# Substitutions in a minibinder against a Rufibacter STAS/SEC14 protein

The starting design is an 85-residue minibinder that lays its second and third helices against a largely helical face of its target, a STAS/SEC14 domain-containing protein from Rufibacter. Nothing here was measured: all structures and effects on binding are a model's predictions.

Target sequence: MKQDTILLQHTALYEITLHTLDQILKLNWVKPPSTADYRSGTLLFLDMIRQYNIKKIMSDNTHRGYPSPLELLWLSHRIIPVLCQTEVQQLAVVVPQDPNHARTLECCLMTSEVCYELQFFYTAADALDWLRKTPSHFNGKAVA

Starting design: SSEDIPEEIEDILDQIEELYDEIKELGDDDDDHPKGIDFKALIDFMKEAFEEFDDFDDEEQEELLEFMSKVKEKVEKYLEKIRKK

Binder residues L42, F45, F56, L64 and F67 cover a mostly nonpolar target patch formed by P69, L70, L72, L73, T104, C107, C108 and T111. Around it, binder D38, E59 and E60 form salt bridges with target R103, R78 and R39, respectively. Each mutant is made from the running best, initially the starting design, and only improvements are carried forward.

## D38N+F45V

Binder D38 pairs with target R103, while F45 nestles among target P69, L72, L73, T104 and C108. With D38N+F45V, predicted affinity is far lower. No reliable pose emerges, so losing the charge or the ring could be responsible.

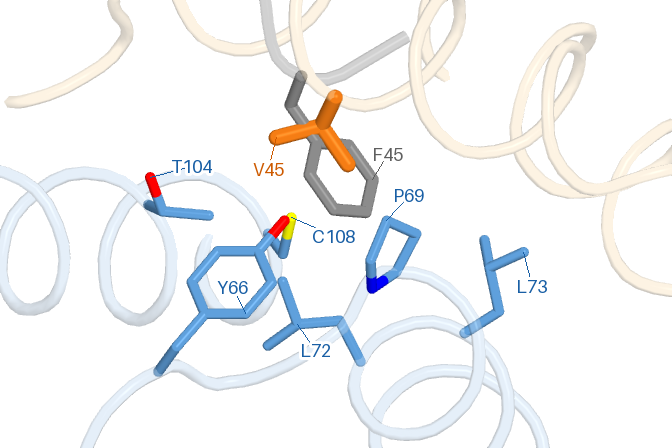
F45V, old side chain gray and new orange, with target Y66, P69, L72, L73, T104 and C108 in blue. These views use one predicted model apiece and draw its polar contacts as dashes; the text follows the consensus of the predictions, so the two can differ.

## E52K+D55H

E52K+D55H replaces two binder acids: E52 rests on target P69, and D55 has no lasting partner. Computed binding is essentially unchanged, so the starting design stays. K52 only grazes target P69 and H55 remains free, suggesting that neither acid matters much.

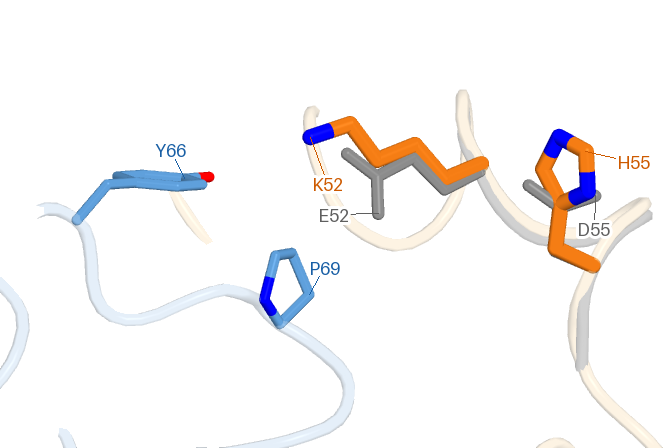
E52K+D55H with target Y66 and P69.

## F45I+F67M

F45I+F67M changes two binder rings that share target L73 and C108. The pair is predicted to weaken binding greatly. The pose shifts, I45 loses target L72 and T104, and M67 trades target C108 and T111 for H77. These nonaromatic side chains probably fill the patch less completely.

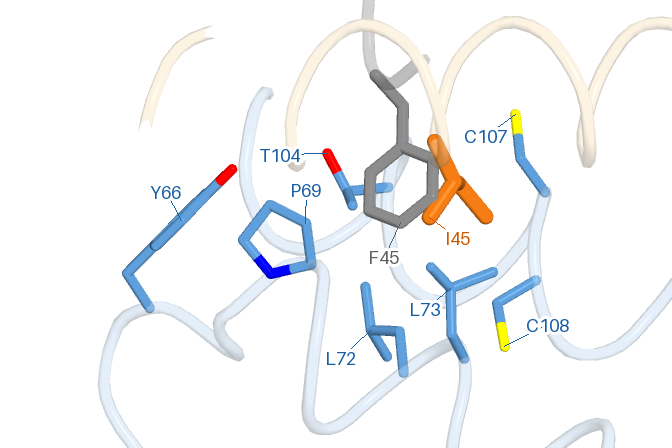
F45I with target P69, L72, L73, T104 and C108.

## L42I+K74D

Binder L42 touches target C107 and T111, and K74 also meets that threonine. Computed binding goes down sharply with L42I+K74D. I42 keeps only target C107, and D74 scarcely reaches target T111. Uncovering the threonine from both sides may explain the drop.

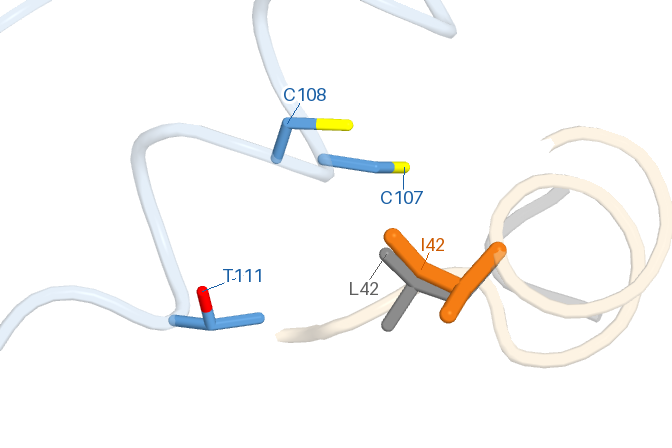
L42I with target C107, C108 and T111.

## E60A+K70Y

Binder E60 pairs with target R39 and leans on target L70, whereas K70 has no steady contact. E60A+K70Y is far inferior by the score. Its pose is uncertain, leaving both the missing acid and the added bulk as possible causes.

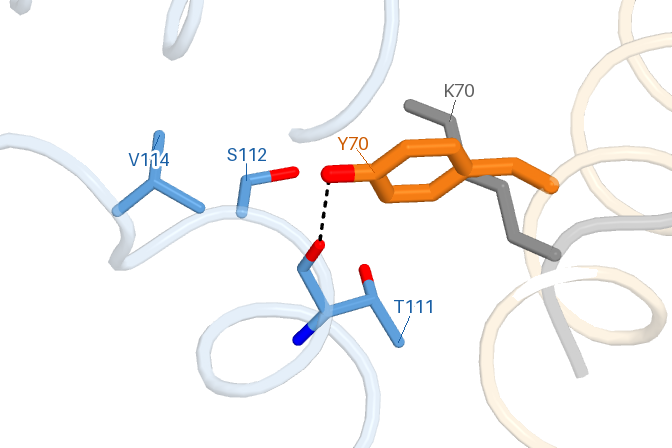
K70Y with target T111, S112 and V114.

## D38N+F45L

D38N+F45L again neutralizes the binder's partner for target R103, now with leucine replacing the central ring. Predicted affinity is much lower, and the complex cannot be modelled confidently. Leucine may be a poor stand-in for phenylalanine, but its effect cannot be separated from that of D38N.

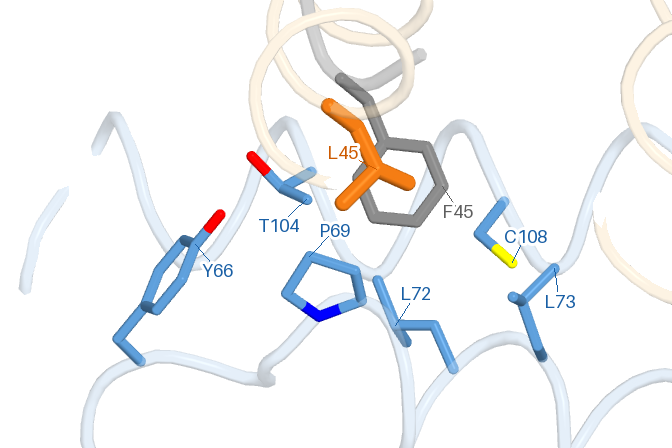
F45L with target P69, L72, L73, T104 and C108.

## A41T+K70R

Binder A41 touches only target R103, and K70 lacks a regular partner. A41T+K70R is predicted to strengthen binding and becomes the running best. T41 adds target T104 and C107, while R70 brushes target S76, T111 and S112. Binder L42 gains target C108, although D38 loses its salt bridge. Broader packing plausibly explains the gain, to which either substitution may contribute.

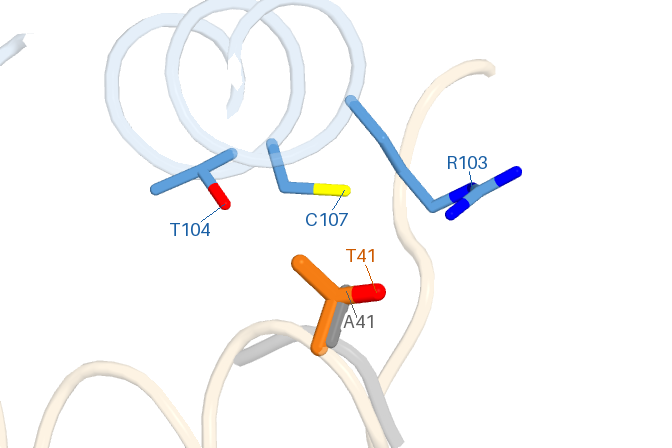
A41T with target R103, T104 and C107.

## L42W+F45Y

L42W+F45Y enlarges the binder's central F45 and its L42, now lying on target C107, C108 and T111. Computed binding goes down steeply. W42 hydrogen-bonds to target T111 and Y45 to the backbone of target P67, but the pose shifts and binder T41 loses its packing. The larger side chains seem to unseat the helix.

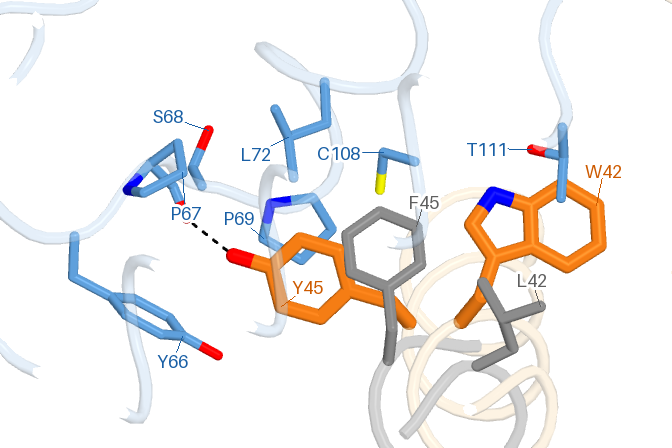
L42W+F45Y with target Y66, P67, S68, P69, L72, C108 and T111.

## L42Q+E66Q

Binder L42 covers target C107, C108 and T111, and E66 hydrogen-bonds to target H77. For L42Q+E66Q, predicted affinity is far lower. Q42 hydrogen-bonds to target T111 but leaves both cysteines, and Q66 hardly meets the histidine. A polar bond is probably poor compensation for nonpolar packing here.

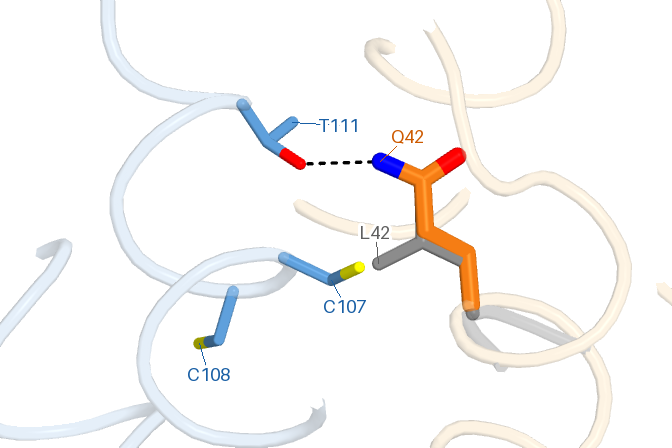
L42Q with target C107, C108 and T111.

## E48V+V71L

Binder E48 hydrogen-bonds to target Y66 and lies against both it and target P69, while V71 skims target T111. By the score, E48V+V71L is greatly inferior. V48 retains only the proline, and L71 has no stable contact. Losing the tyrosine is a likely contributor.

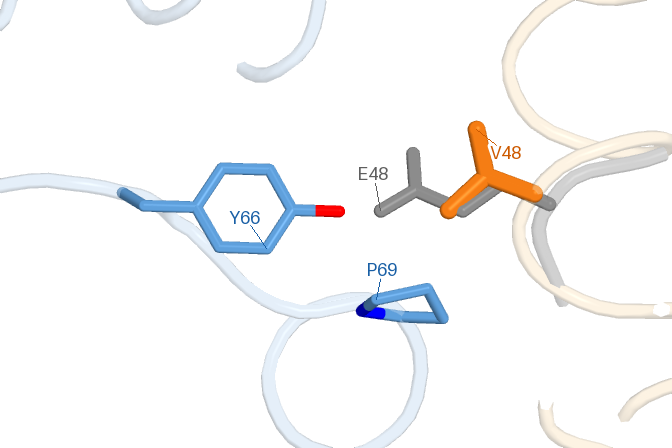
E48V with target Y66 and P69.

## E48D+E52D

E48D+E52D shortens two binder acids that both touch target P69. Computed binding goes down by a wide margin. D48 still hydrogen-bonds to target Y66, but neither aspartate keeps the earlier packing. Because charge is preserved, reach appears to be what matters.

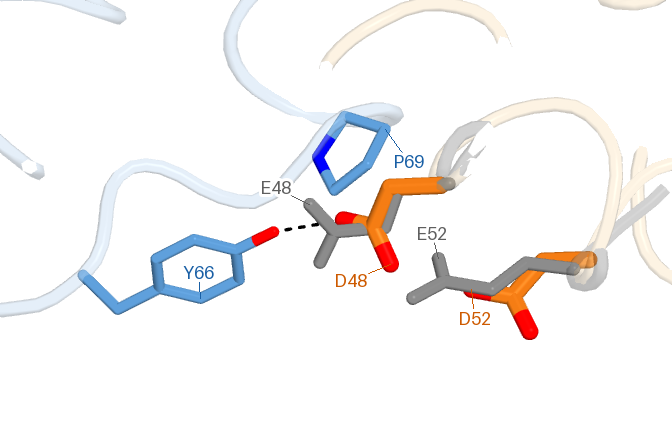
E48D+E52D with target Y66 and P69.

## L42I+F56I

Binder F56 sits on target L70 and L73, and L42 on target C107, C108 and T111. L42I+F56I is predicted to weaken binding severely. I56 loses steady contact, and I42 again holds only target C107. Isoleucine, branching near the backbone, seems unable to cover the same surfaces.

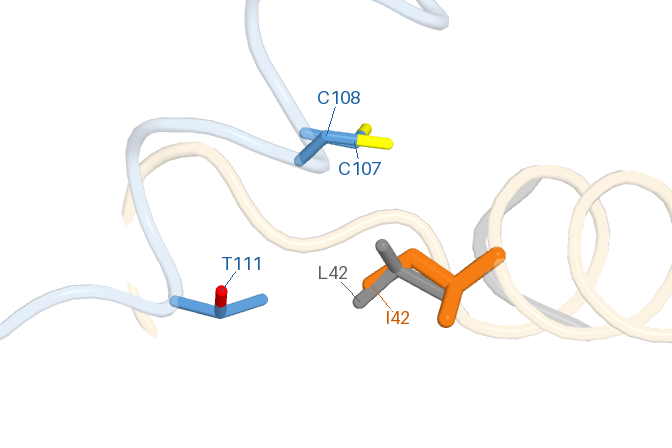
L42I with target C107, C108 and T111.

## F45V+E66A

F45V+E66A trims the binder's central ring and its hydrogen-bond partner for target H77. Predicted affinity is lower. V45 loses target L73 and T104, and A66 only grazes the histidine, so reduced coverage is a likely cause. The drop is milder than with D38N+F45V, though both the parent and the second substitution differ.

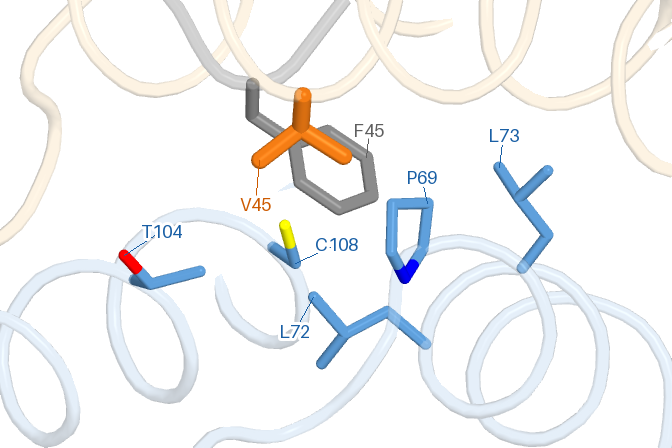
F45V with target P69, L72, L73, T104 and C108.

## L64F+K74E

Binder L64 contacts target L73, and K74 contacts target T111. With L64F+K74E, computed binding goes down. F64 gains no new partner, while E74 leaves the threonine. As with K74D, an acid here accompanies lost packing, which may account for some of the cost.

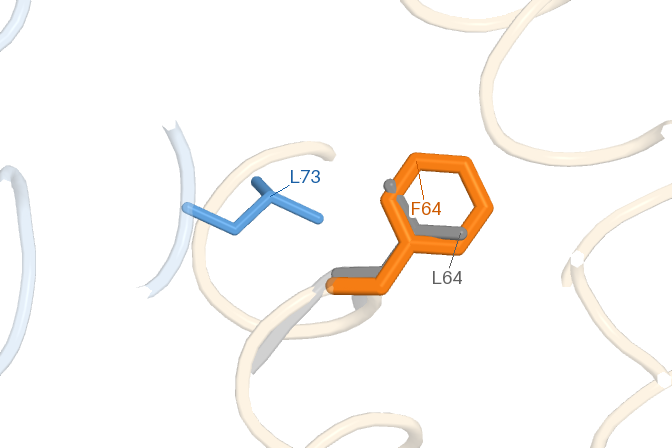
L64F with target L73.

## E48K+V75A

E48K+V75A reverses the binder's charge beside target Y66 and shrinks V75, which has no steady contact. Predicted affinity is about the same, and the running best stands. K48 lies against the tyrosine without a hydrogen bond, suggesting that length counts for more than charge. The hydrogen bond from binder E66 to target H77 also disappears without evident cost.

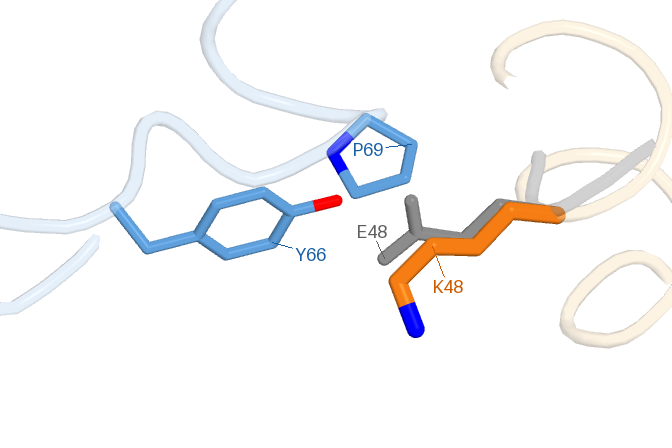
E48K with target Y66 and P69.

## F56L+F67Y

Binder F56 covers target L70 and L73, and F67 spans target L73, C108 and T111. F56L+F67Y proves far inferior by the score. L56 loses target L73, while Y67 keeps its contacts and hydrogen-bonds to the backbone of target C108. The penalty could reflect lost packing or the cost of burying a hydroxyl.

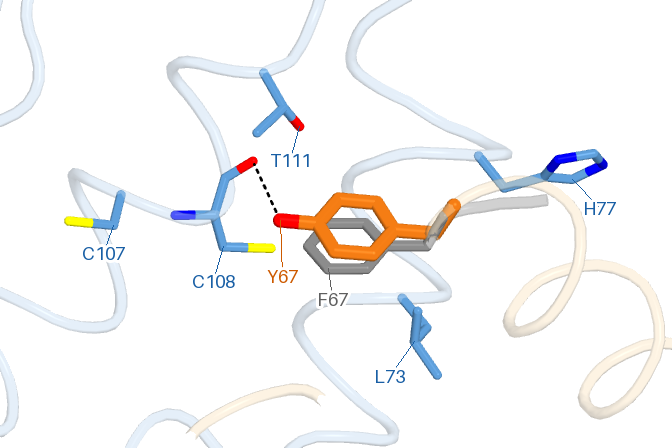
F67Y with target L73, H77, C107, C108 and T111.

## E59D+F67N

E59D+F67N shortens the binder's partner for target R78 and swaps the ring on target L73, C108 and T111 for an amide. Computed binding goes down heavily, and no dependable pose is found. A small polar residue probably suits this nonpolar patch poorly, though the shorter acid may also contribute.

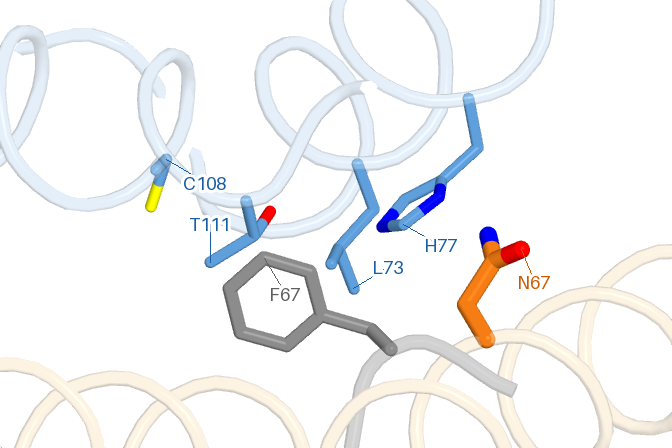
F67N with target L73, H77, C108 and T111.

## P6K+E63W

Binder P6, in the first helix, has no steady target contact, while E63 touches target H77 and pairs with target R78. With P6K+E63W, predicted affinity is higher, making this the running best. W63 spreads across target L70, L73, W74, H77 and R78, with a backbone hydrogen bond to the histidine. K6 remains unengaged, so the broad tryptophan ring is the likelier cause, although neither substitution is tested alone.

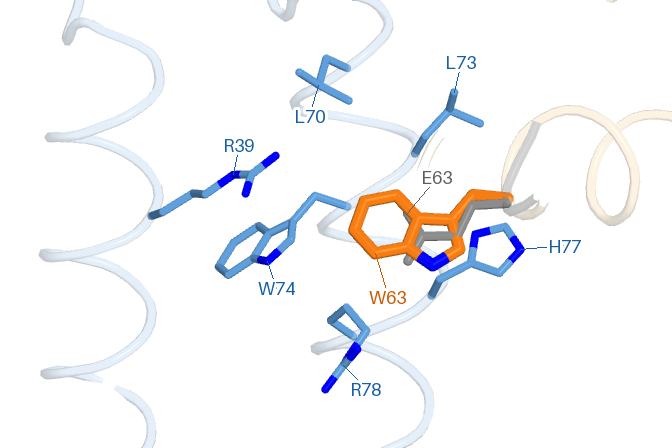
E63W with target R39, L70, L73, W74, H77 and R78.

## What this target wants from a binder

The overall best design carries P6K+A41T+E63W+K70R, and its predicted affinity is far higher than the starting design's.

Final design: SSEDIKEEIEDILDQIEELYDEIKELGDDDDDHPKGIDFKTLIDFMKEAFEEFDDFDDEEQEWLLEFMSRVKEKVEKYLEKIRKK

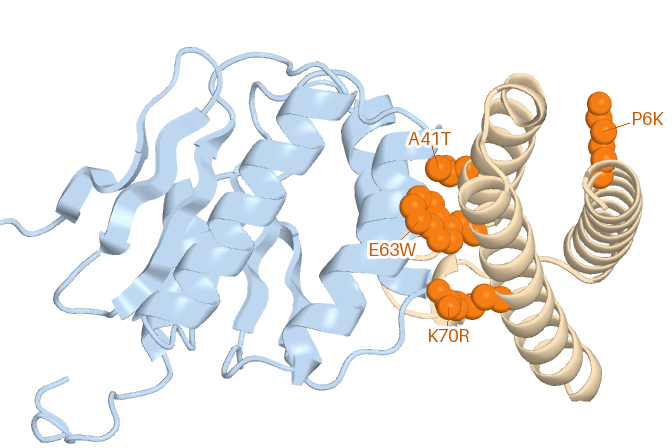
The final complex, target pale blue and binder pale orange, with substituted side chains as orange spheres.

The predictions favor a nonpolar binder core: leucine at 42 against target C107, C108 and T111, and phenylalanines at 45, 56 and 67 around target L73. They favor extending it with threonine at 41 and tryptophan at 63, though each arrived with another substitution.

At the binder's rim, position 48 appears to need a long side chain that reaches target Y66, with either charge tolerated. The best design also retains acids at 38, 59 and 60 facing target arginines, and places R70 and K74 against target T111.

The predictions disfavor mutants that shrink the core rings or add hydroxyls to them, put isoleucine, glutamine or tryptophan at 42, shorten 48, or place an acid at 74. New hydrogen bonds do not appear to make up for lost packing on this surface.